# Mutating a minibinder against an Actinomyces protein

The starting design was a helical minibinder of 93 residues. Its target was an Actinomyces protein annotated for dinitrogenase iron-molybdenum cofactor biosynthesis, or possibly one domain of it. All structures and binding changes described here were computed, not measured.

Target sequence: MSDSFTEPMIGPVSTVLIPVTTDGQVEPRFGRAPRVAVVNVSDGVITRWQEYPVGWDVAHDAGTEGSHHARIVRFLNEHRVDTIIAEHMGAGMRRVVGRMGILLLPTPGGNARAAVATALAVAAAGDAGADPR

Starting binder sequence: MTPDEREVDEYLLAMVEESKQGHVRTASVLVFFIFAAFSKADTAFDLLIKSLKRHVKKMPKDVKEKLIDIFYNFLSSINKEKAQELINIAKNN

A model of the two together, with the target as the first chain:
């Protein structure tokens, strides 16, 4: 349970990860994504969109839970990801992502670029409403 | 081995492998998957102690040193005595 005094939202400078299909849709299963997009955001603007063929779908079936999660965590650390946009994430991964200080934002799915744009729009609206003065 | 013991083994062995490859931050985060799996931290500690005892003698010295740092830096705040037990196992084997 968040005891935060503000709602969690994308920060003004962030590195966002979103799992994607090969045709640019949100991959529903975070841990089984064939690709991810690492998205740099500055003041509500996407400054870089880079996709990586991480192959987590294949790696999930090929190893242990330990080796699979290690691969994911290593990627998050190496790219300094601070925000994840995902449709689904298992409870254990959600807890660990939270302990890493990574913000998890839900999406209903669909086009991945649109999902990021929506999260940015929500953050902009929430930022304005959080300080109505 | 019980399913819980196997699960903890899988994470410890992944920590060992990541440490061998120089991915110390990743190895550090993996320890939290162990603690995320159980509602009671003492259960997680007891299983981790058992798992470490099963594997420690085959670990390279530099991996043991990295695990000691992880136990000290990340587990002491949860339970200092249990973290020290893990450290002692890694130092003495």
């Amino acid at each position: 349970m968040s005891d935060s005094f503000t709602e969690p939202m994308i920060g003004p400078v962030s590195t966002v990860l979103i799992p994607v299909t090969t045709d640019g849709q949100v991959e529903p299963r975070f841990g089984r994504a064939p690709r991810v997009a690492v998205v740099n955001v500055s003041d509500g603007v996407i400054t870089r969109w880079q996709e990586y063929p991480v192959g987590w779908d294949v790696a999930h079936d090929a190893g242990t839970e330990g080796s699979h999660h290690a691969r994911i965590v290593r990627f998050l650390n190496e790219h300094r990801v601070d925000t994840i946009i995902a449709e689904h994430m298992g409870a254990g991964m959600r807890r660990v992502v939270g302990r890493m200080g990574i913000l998890l934002l839900p999406t209903p799915g669909g086009n991945a670029r649109a999902a990021v744009a929506t999260a940015l729009a929500v953050a902009a609206a929430g930022d304005a409403g959080a300080d109505p003065r | 081995m019980t399913p819980d013991e196997r699960e903890v083994d899988e994470y410890l062995l992944a920590m060992v492998e990541e440490s061998k490859q120089g991915h110390v931050r990743t190895a550090s985060v993996l320890v939290f998957f162990i603690f995320a799996a159980f509602s009671k931290a003492d259960t997680a500690f007891d299983l981790l102690i058992k798992s470490l005892k099963r594997h420690v003698k085959k670990m390279p010295k530099d991996v043991k040193e990295k695990l000691i740092d992880i136990f000290y830096n990340f587990l002491s705040s949860i339970n200092k005595e249990k973290a020290q037990e893990l450290i002692n196992i890694a130092k003495n084997n």

The binder laid its first two helices across a mostly helical patch. Helix 1 ran from the target's Thr64 past Gly66, His69 and Ala70 to a salt bridge with Arg74. Helix 2 covered the target's hydrophobic Val73, Met93, Val96 and Met100, and reached its polar Asn77, Arg95 and Arg99. Each mutation was made in the binder, on the best design so far, and judged against that design.

## Arginine in place of Ala14

Ala14, in helix 1, rested against the target's Gly66. The predicted binding call for arginine here was a large loss.

The mutant could not be placed reliably on the target. Alanine facing glycine lets two helices approach closely, probably leaving no room for a long, charged side chain.

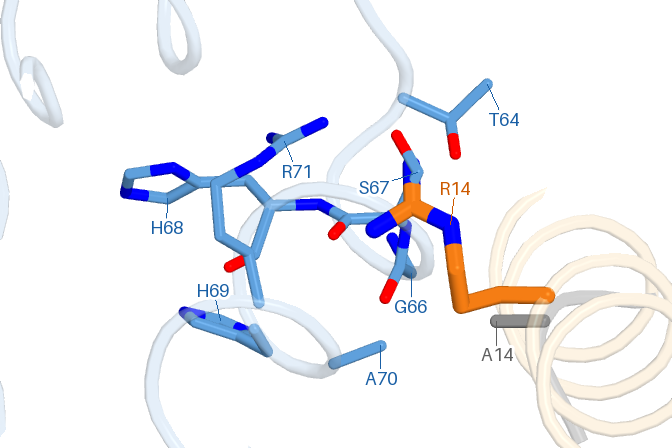
Arginine (orange) in place of Ala14 (gray), overlaid on the earlier pose, with target residues including Gly66, His69 and Ala70 in blue. Each close-up shows one of several predicted models, with close polar atoms joined by dashes; some don't hold up in repeat predictions, and the text doesn't count them.

## Glutamine in place of Leu30

Leu30, in helix 2, touched the target's His69 and Ala70. With glutamine, the complex was predicted to hold far less tightly.

No dependable binding arrangement emerged. Glutamine is roughly leucine's size, so the likely problem was burying a polar amide without hydrogen-bond partners.

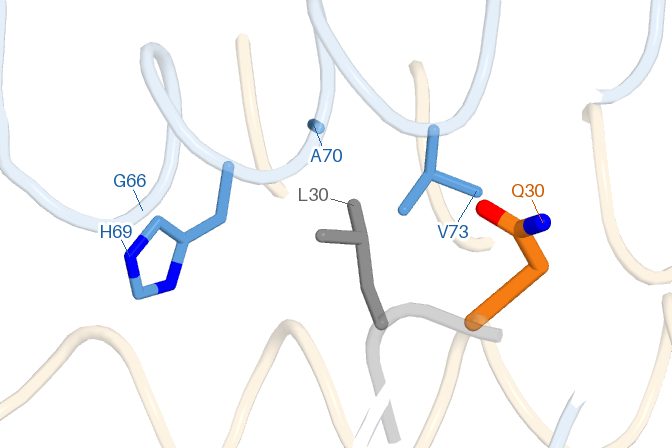
Glutamine in place of Leu30, with the target's Gly66, His69, Ala70 and Val73.

## Tyrosine in place of Val29

Val29, in helix 2, met the target's Val73 and Met100. Per the model, tyrosine probably left recognition of the target intact.

The ring kept both contacts and reached the target's Arg99, while the binder's Phe33 picked up the target's Gly92. There seemed to be spare room here but no reward for filling it, and valine stayed.

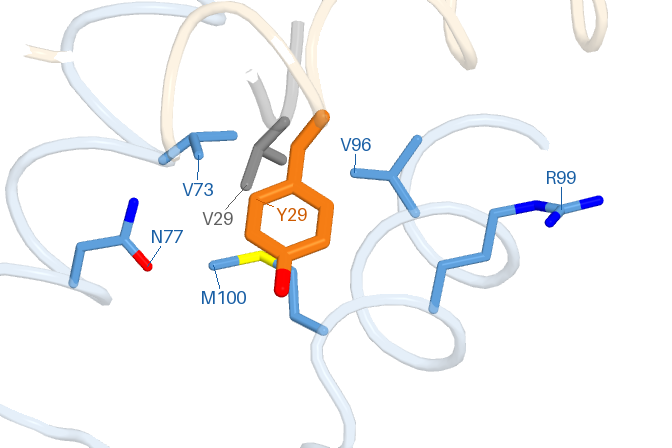
Tyrosine in place of Val29, with the target's Val73, Arg99 and Met100.

## Arginine in place of Phe32

Phe32, in helix 2, lay against the target's Arg99. Once arginine was substituted, the binder was expected to bind about as before.

The new side chain still touched Arg99 despite their like charges, though the binder's Ala36 lost contact with the target's Arg95. Water may have softened the repulsion. The mutation was not kept.

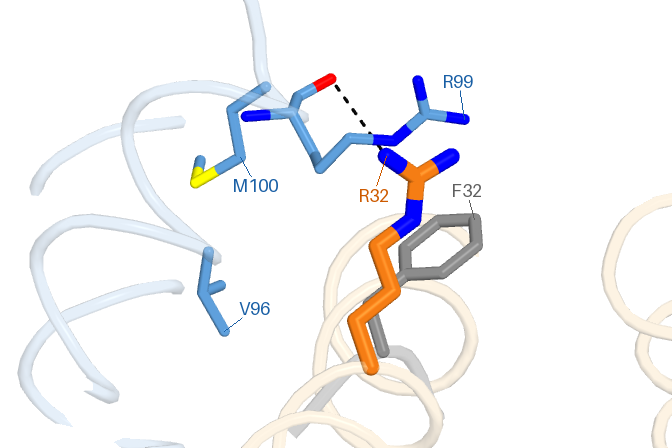
Arginine in place of Phe32, with the target's Val96, Arg99 and Met100.

## Isoleucine in place of Phe33

Phe33, in helix 2, nestled among the target's His69, Val73, Met93 and Val96. The computed verdict on isoleucine was a large loss of binding.

The mutant's position on the target became uncertain. Isoleucine is hydrophobic too, but its shorter, branched shape probably could not fill the space the ring occupied.

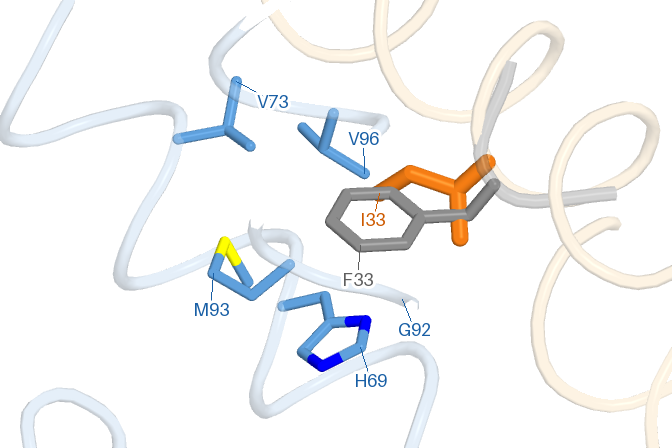
Isoleucine in place of Phe33, with the target's His69, Val73, Met93 and Val96.

## Methionine in place of Glu10

Glu10, in helix 1, touched Thr64 in a target loop. The methionine mutant's complex was modelled as less tight than that of the best design so far.

Methionine kept that contact and added the target's Glu65 and Gly66. Touching more did not help, perhaps because this polar spot suits a side chain that hydrogen-bonds well.

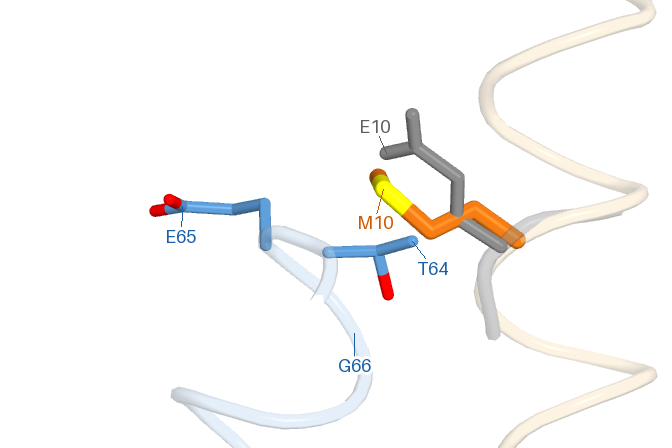
Methionine in place of Glu10, with the target's Thr64, Glu65 and Gly66.

## Threonine in place of Ala36

Ala36, in helix 2, sat against the target's Arg95. The model suggested that threonine left recognition about the same.

Threonine made the same contact, and its hydroxyl apparently added nothing useful. Alanine stayed.

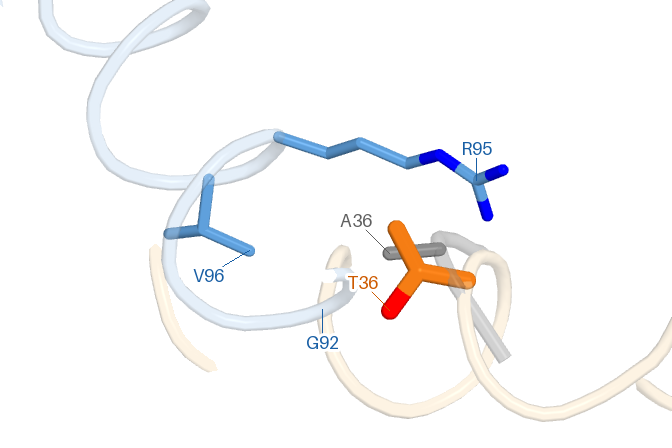
Threonine in place of Ala36, with the target's Gly92, Arg95 and Val96.

## Aspartate in place of Glu18

Glu18, in helix 1, lay over the target's Ala70 and formed the salt bridge with Arg74. With aspartate installed, the binder was predicted to bind far more loosely.

No trustworthy placement was found. Aspartate keeps the charge but is one carbon shorter, so reach probably mattered.

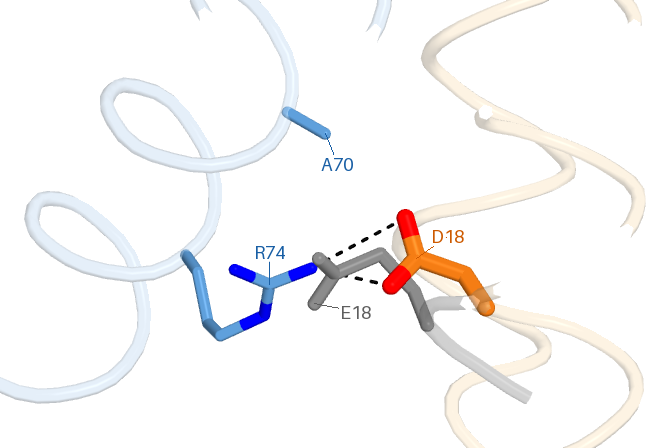
Aspartate in place of Glu18, with the target's Ala70 and Arg74.

## Lysine in place of Arg6

Arg6, in helix 1, had no lasting contact with the target. The predicted call for lysine was essentially no change in binding.

Lysine also stayed clear of the target, although the binder's Ala36 lost touch with the target's Arg95. Trading one positive residue for another outside the interface plausibly mattered little, and arginine remained.

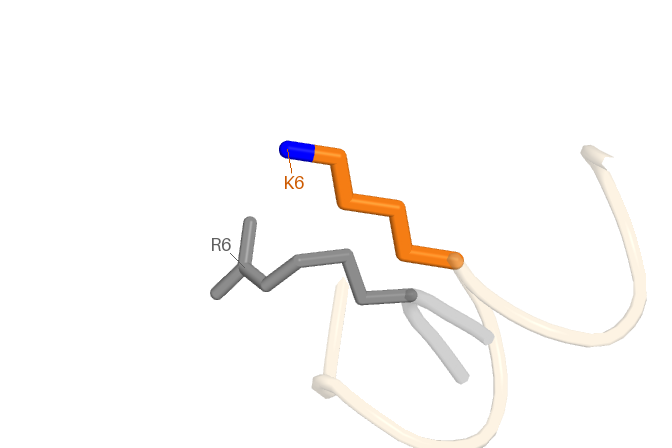
Lysine in place of Arg6, with no target residue near enough to draw.

## Phenylalanine in place of Leu30

This mutation put a ring where leucine met the target's His69 and Ala70. The resulting complex was computed to be far weaker.

It had no reliable geometry. Together with the glutamine result, this suggests that the position needs both a nonpolar side chain and something close to leucine's shape.

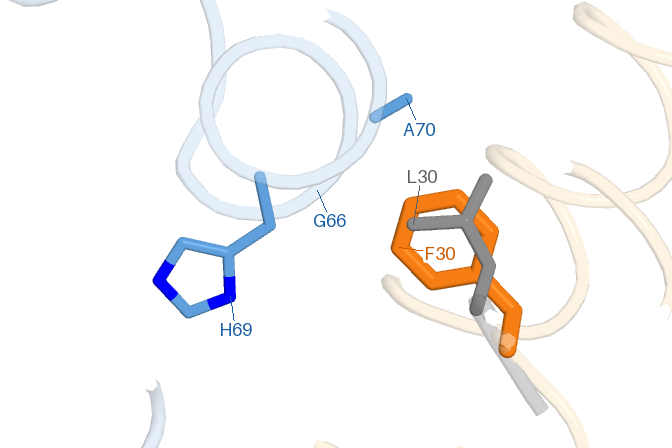
Phenylalanine in place of Leu30, with the target's Gly66, His69 and Ala70.

## Isoleucine in place of Glu18

Here a hydrocarbon replaced the acid that touched the target's Ala70 and paired with Arg74. Per the model, isoleucine probably impaired recognition severely.

The mutant found no convincing seat on the target. Isoleucine cannot form a salt bridge, so both mutations here point to a need for negative charge at glutamate's length.

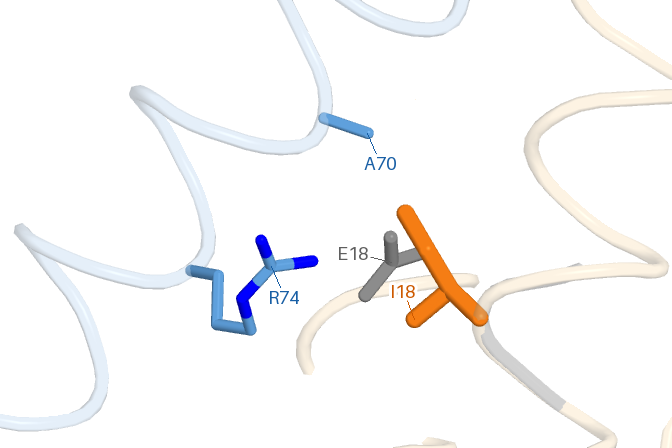
Isoleucine in place of Glu18, overlaid on the earlier pose, with the target's Ala70 and Arg74.

## Lysine in place of Glu7

Glu7, in helix 1, made no consistent contact with the target. Once it became lysine, the binder was predicted to bind more tightly.

Lys7 lay against the target's Glu65 and formed a salt bridge with it. The binder's Tyr11 also gained a hydrogen bond to Glu65. These links probably outweighed the new closeness of that acid to the binder's Glu10. This mutant became the best design so far.

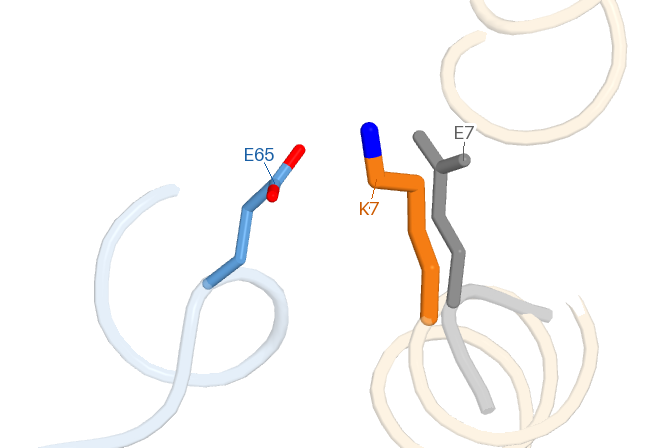
Lysine in place of Glu7, with the target's Glu65.

## Arginine in place of Glu10

Glu10 now touched the target's Thr64 and hydrogen-bonded to the backbone of its Glu65, despite the nearby like charge. The computed binding call for arginine was a large loss.

Arginine kept only the Thr64 contact, and the binder's Phe33 lost the target's Val73. Reversing the charge produced no salt bridge and removed a backbone hydrogen bond that may have steadied the binder.

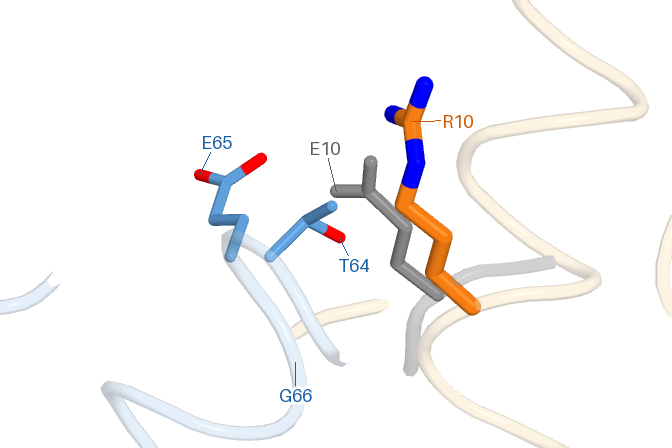
Arginine in place of Glu10, with the target's Thr64, Glu65 and Gly66.

## Leucine in place of Phe32

Phe32 still leaned on the target's Arg99 alone. With leucine, the complex was predicted to hold more tightly than with the best design so far.

Leu32 kept that contact and added the target's Val96. The smaller side chain may have settled closer to the hydrophobic patch than phenylalanine or arginine could. It was carried forward alongside Lys7.

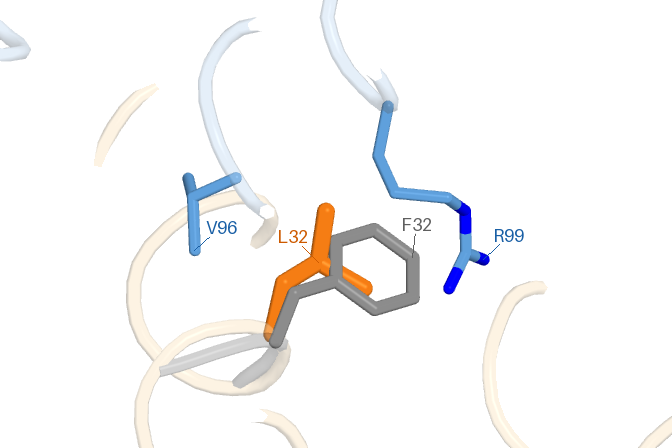
Leucine in place of Phe32, with the target's Val96 and Arg99.

## Isoleucine in place of Arg25

Arg25, in helix 2, lay against the target's Asn77. According to the model, isoleucine probably weakened recognition.

Isoleucine only grazed Asn77. A long, polar side chain seems better able to reach this partner, and arginine stayed.

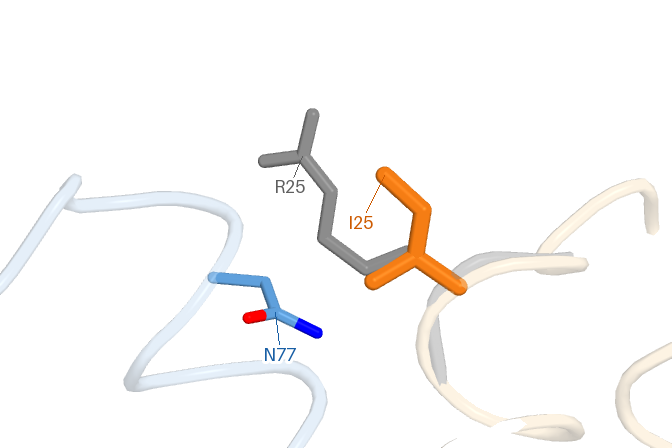
Isoleucine in place of Arg25, with the target's Asn77.

## Glutamine in place of Phe74

The binder's Phe74, in helix 4, had no regular contact with the target. With glutamine there, the binder was expected to bind more tightly.

Gln74 had none either, so the contacts do not explain the gain, though an effect on the binder's own fold is possible. It joined Lys7 and Leu32 in the best design so far.

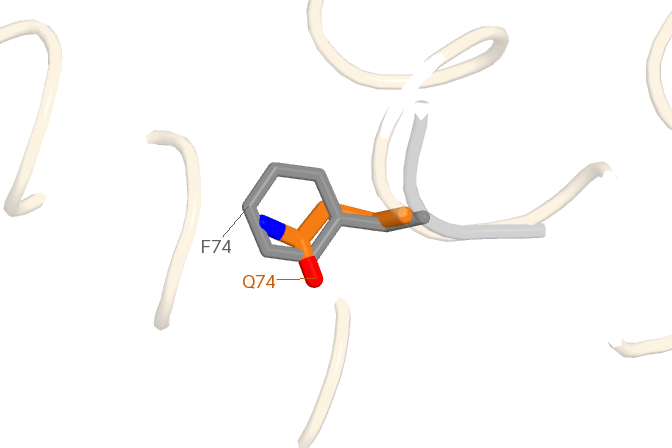
Glutamine in place of Phe74, with no target residue near enough to draw.

## Arginine in place of Phe33

This mutation replaced the ring lodged among the target's His69, Val73, Met93 and Val96. The prediction for arginine was a large loss of binding.

The mutant could not be positioned with any certainty. Like isoleucine, arginine lacks the aromatic ring, and it would also bring a charge into a largely nonpolar hollow.

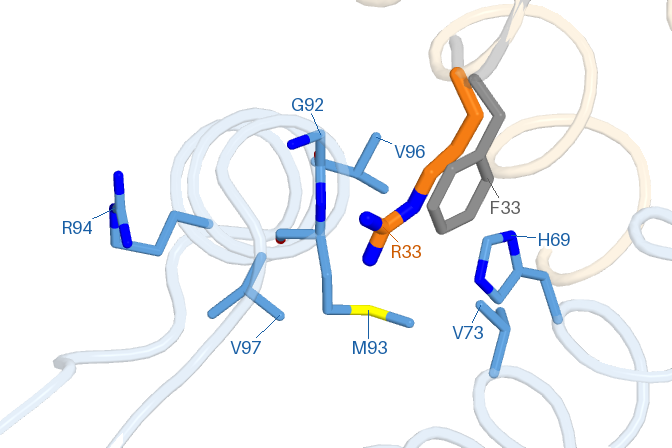
Arginine in place of Phe33, overlaid on the earlier pose, with the target's His69, Val73, Met93 and Val96.

## Valine in place of Thr26

Thr26, in helix 2, touched the target's Ala70, Val73 and Arg74, and by now hydrogen-bonded to its Asn77. The valine mutant's complex was modelled as far less tight.

No credible bound arrangement remained. Valine has nearly threonine's shape, with a methyl instead of the hydroxyl, which points to the lost hydrogen bond as the likely cause.

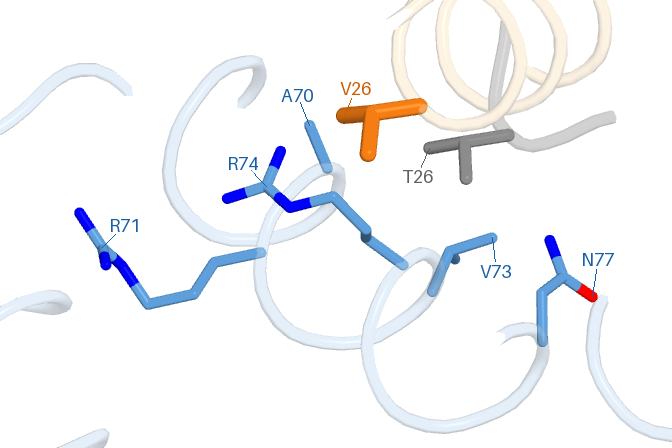
Valine in place of Thr26, overlaid on the earlier pose, with the target's Ala70, Val73, Arg74 and Asn77.

## Arginine in place of Glu10, alongside Leu32 and Gln74

In the updated binder, Glu10 still touched the target's Thr64 and bonded to the backbone of its Glu65. Once arginine took its place, predicted binding was far looser.

Again only the Thr64 contact survived, supporting the idea that the backbone hydrogen bond mattered.

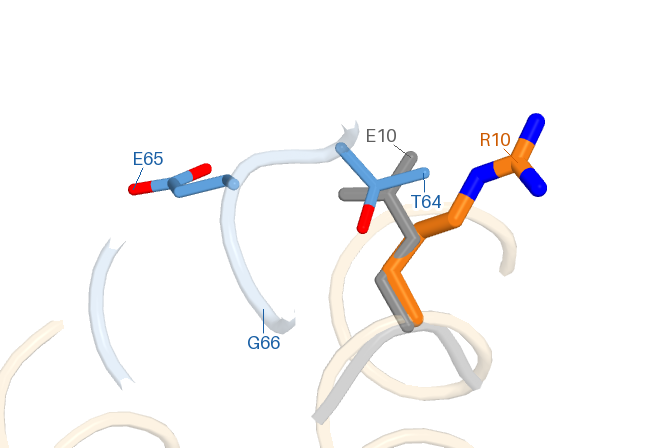
Arginine in place of Glu10, beside the target's Thr64, Glu65 and Gly66.

## The resulting design

The overall best design carried lysine in place of Glu7, leucine in place of Phe32 and glutamine in place of Phe74. It was predicted to bind far better than the start, with a confidently modelled interface.

Final binder sequence: MTPDERKVDEYLLAMVEESKQGHVRTASVLVLFIFAAFSKADTAFDLLIKSLKRHVKKMPKDVKEKLIDIFYNQLSSINKEKAQELINIAKNN

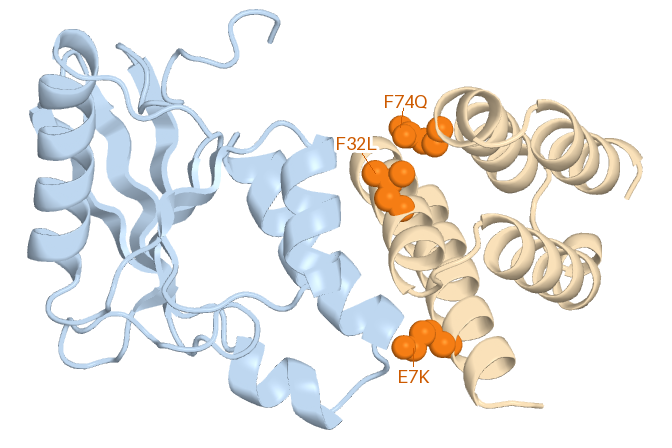
The whole final complex, with the target in pale blue, the binder in pale orange and the mutated side chains as orange spheres.

## What this target wants from a binder

At the center, the predictions favored a close nonpolar fit: a small Ala14 opposite the target's Gly66, Leu30 against its His69 and Ala70, and an aromatic Phe33 among its His69, Val73, Met93 and Val96. Beside these, leucine suited binder position 32, touching the target's Val96 and Arg99.

Around that core, they favored precisely placed polar groups. The binder's Lys7 and Glu18 formed salt bridges with the target's Glu65 and Arg74, respectively. Its Glu10 bonded to the target's backbone, while its Thr26 hydroxyl and long Arg25 met the target's Asn77. The binder's Tyr11 hydrogen-bonded to the target's Glu65 and His69 but was never varied.

Binder positions 6, 29 and 36 tolerated the mutations tried, and glutamine was favored at 74 for unclear reasons. The predictions argued against bulk at 14, a polar group or ring at 30, losing the ring at 33, shortening Arg25, and replacing Glu10, Glu18 or Thr26. At those last two, even a close chemical relative brought a large predicted loss.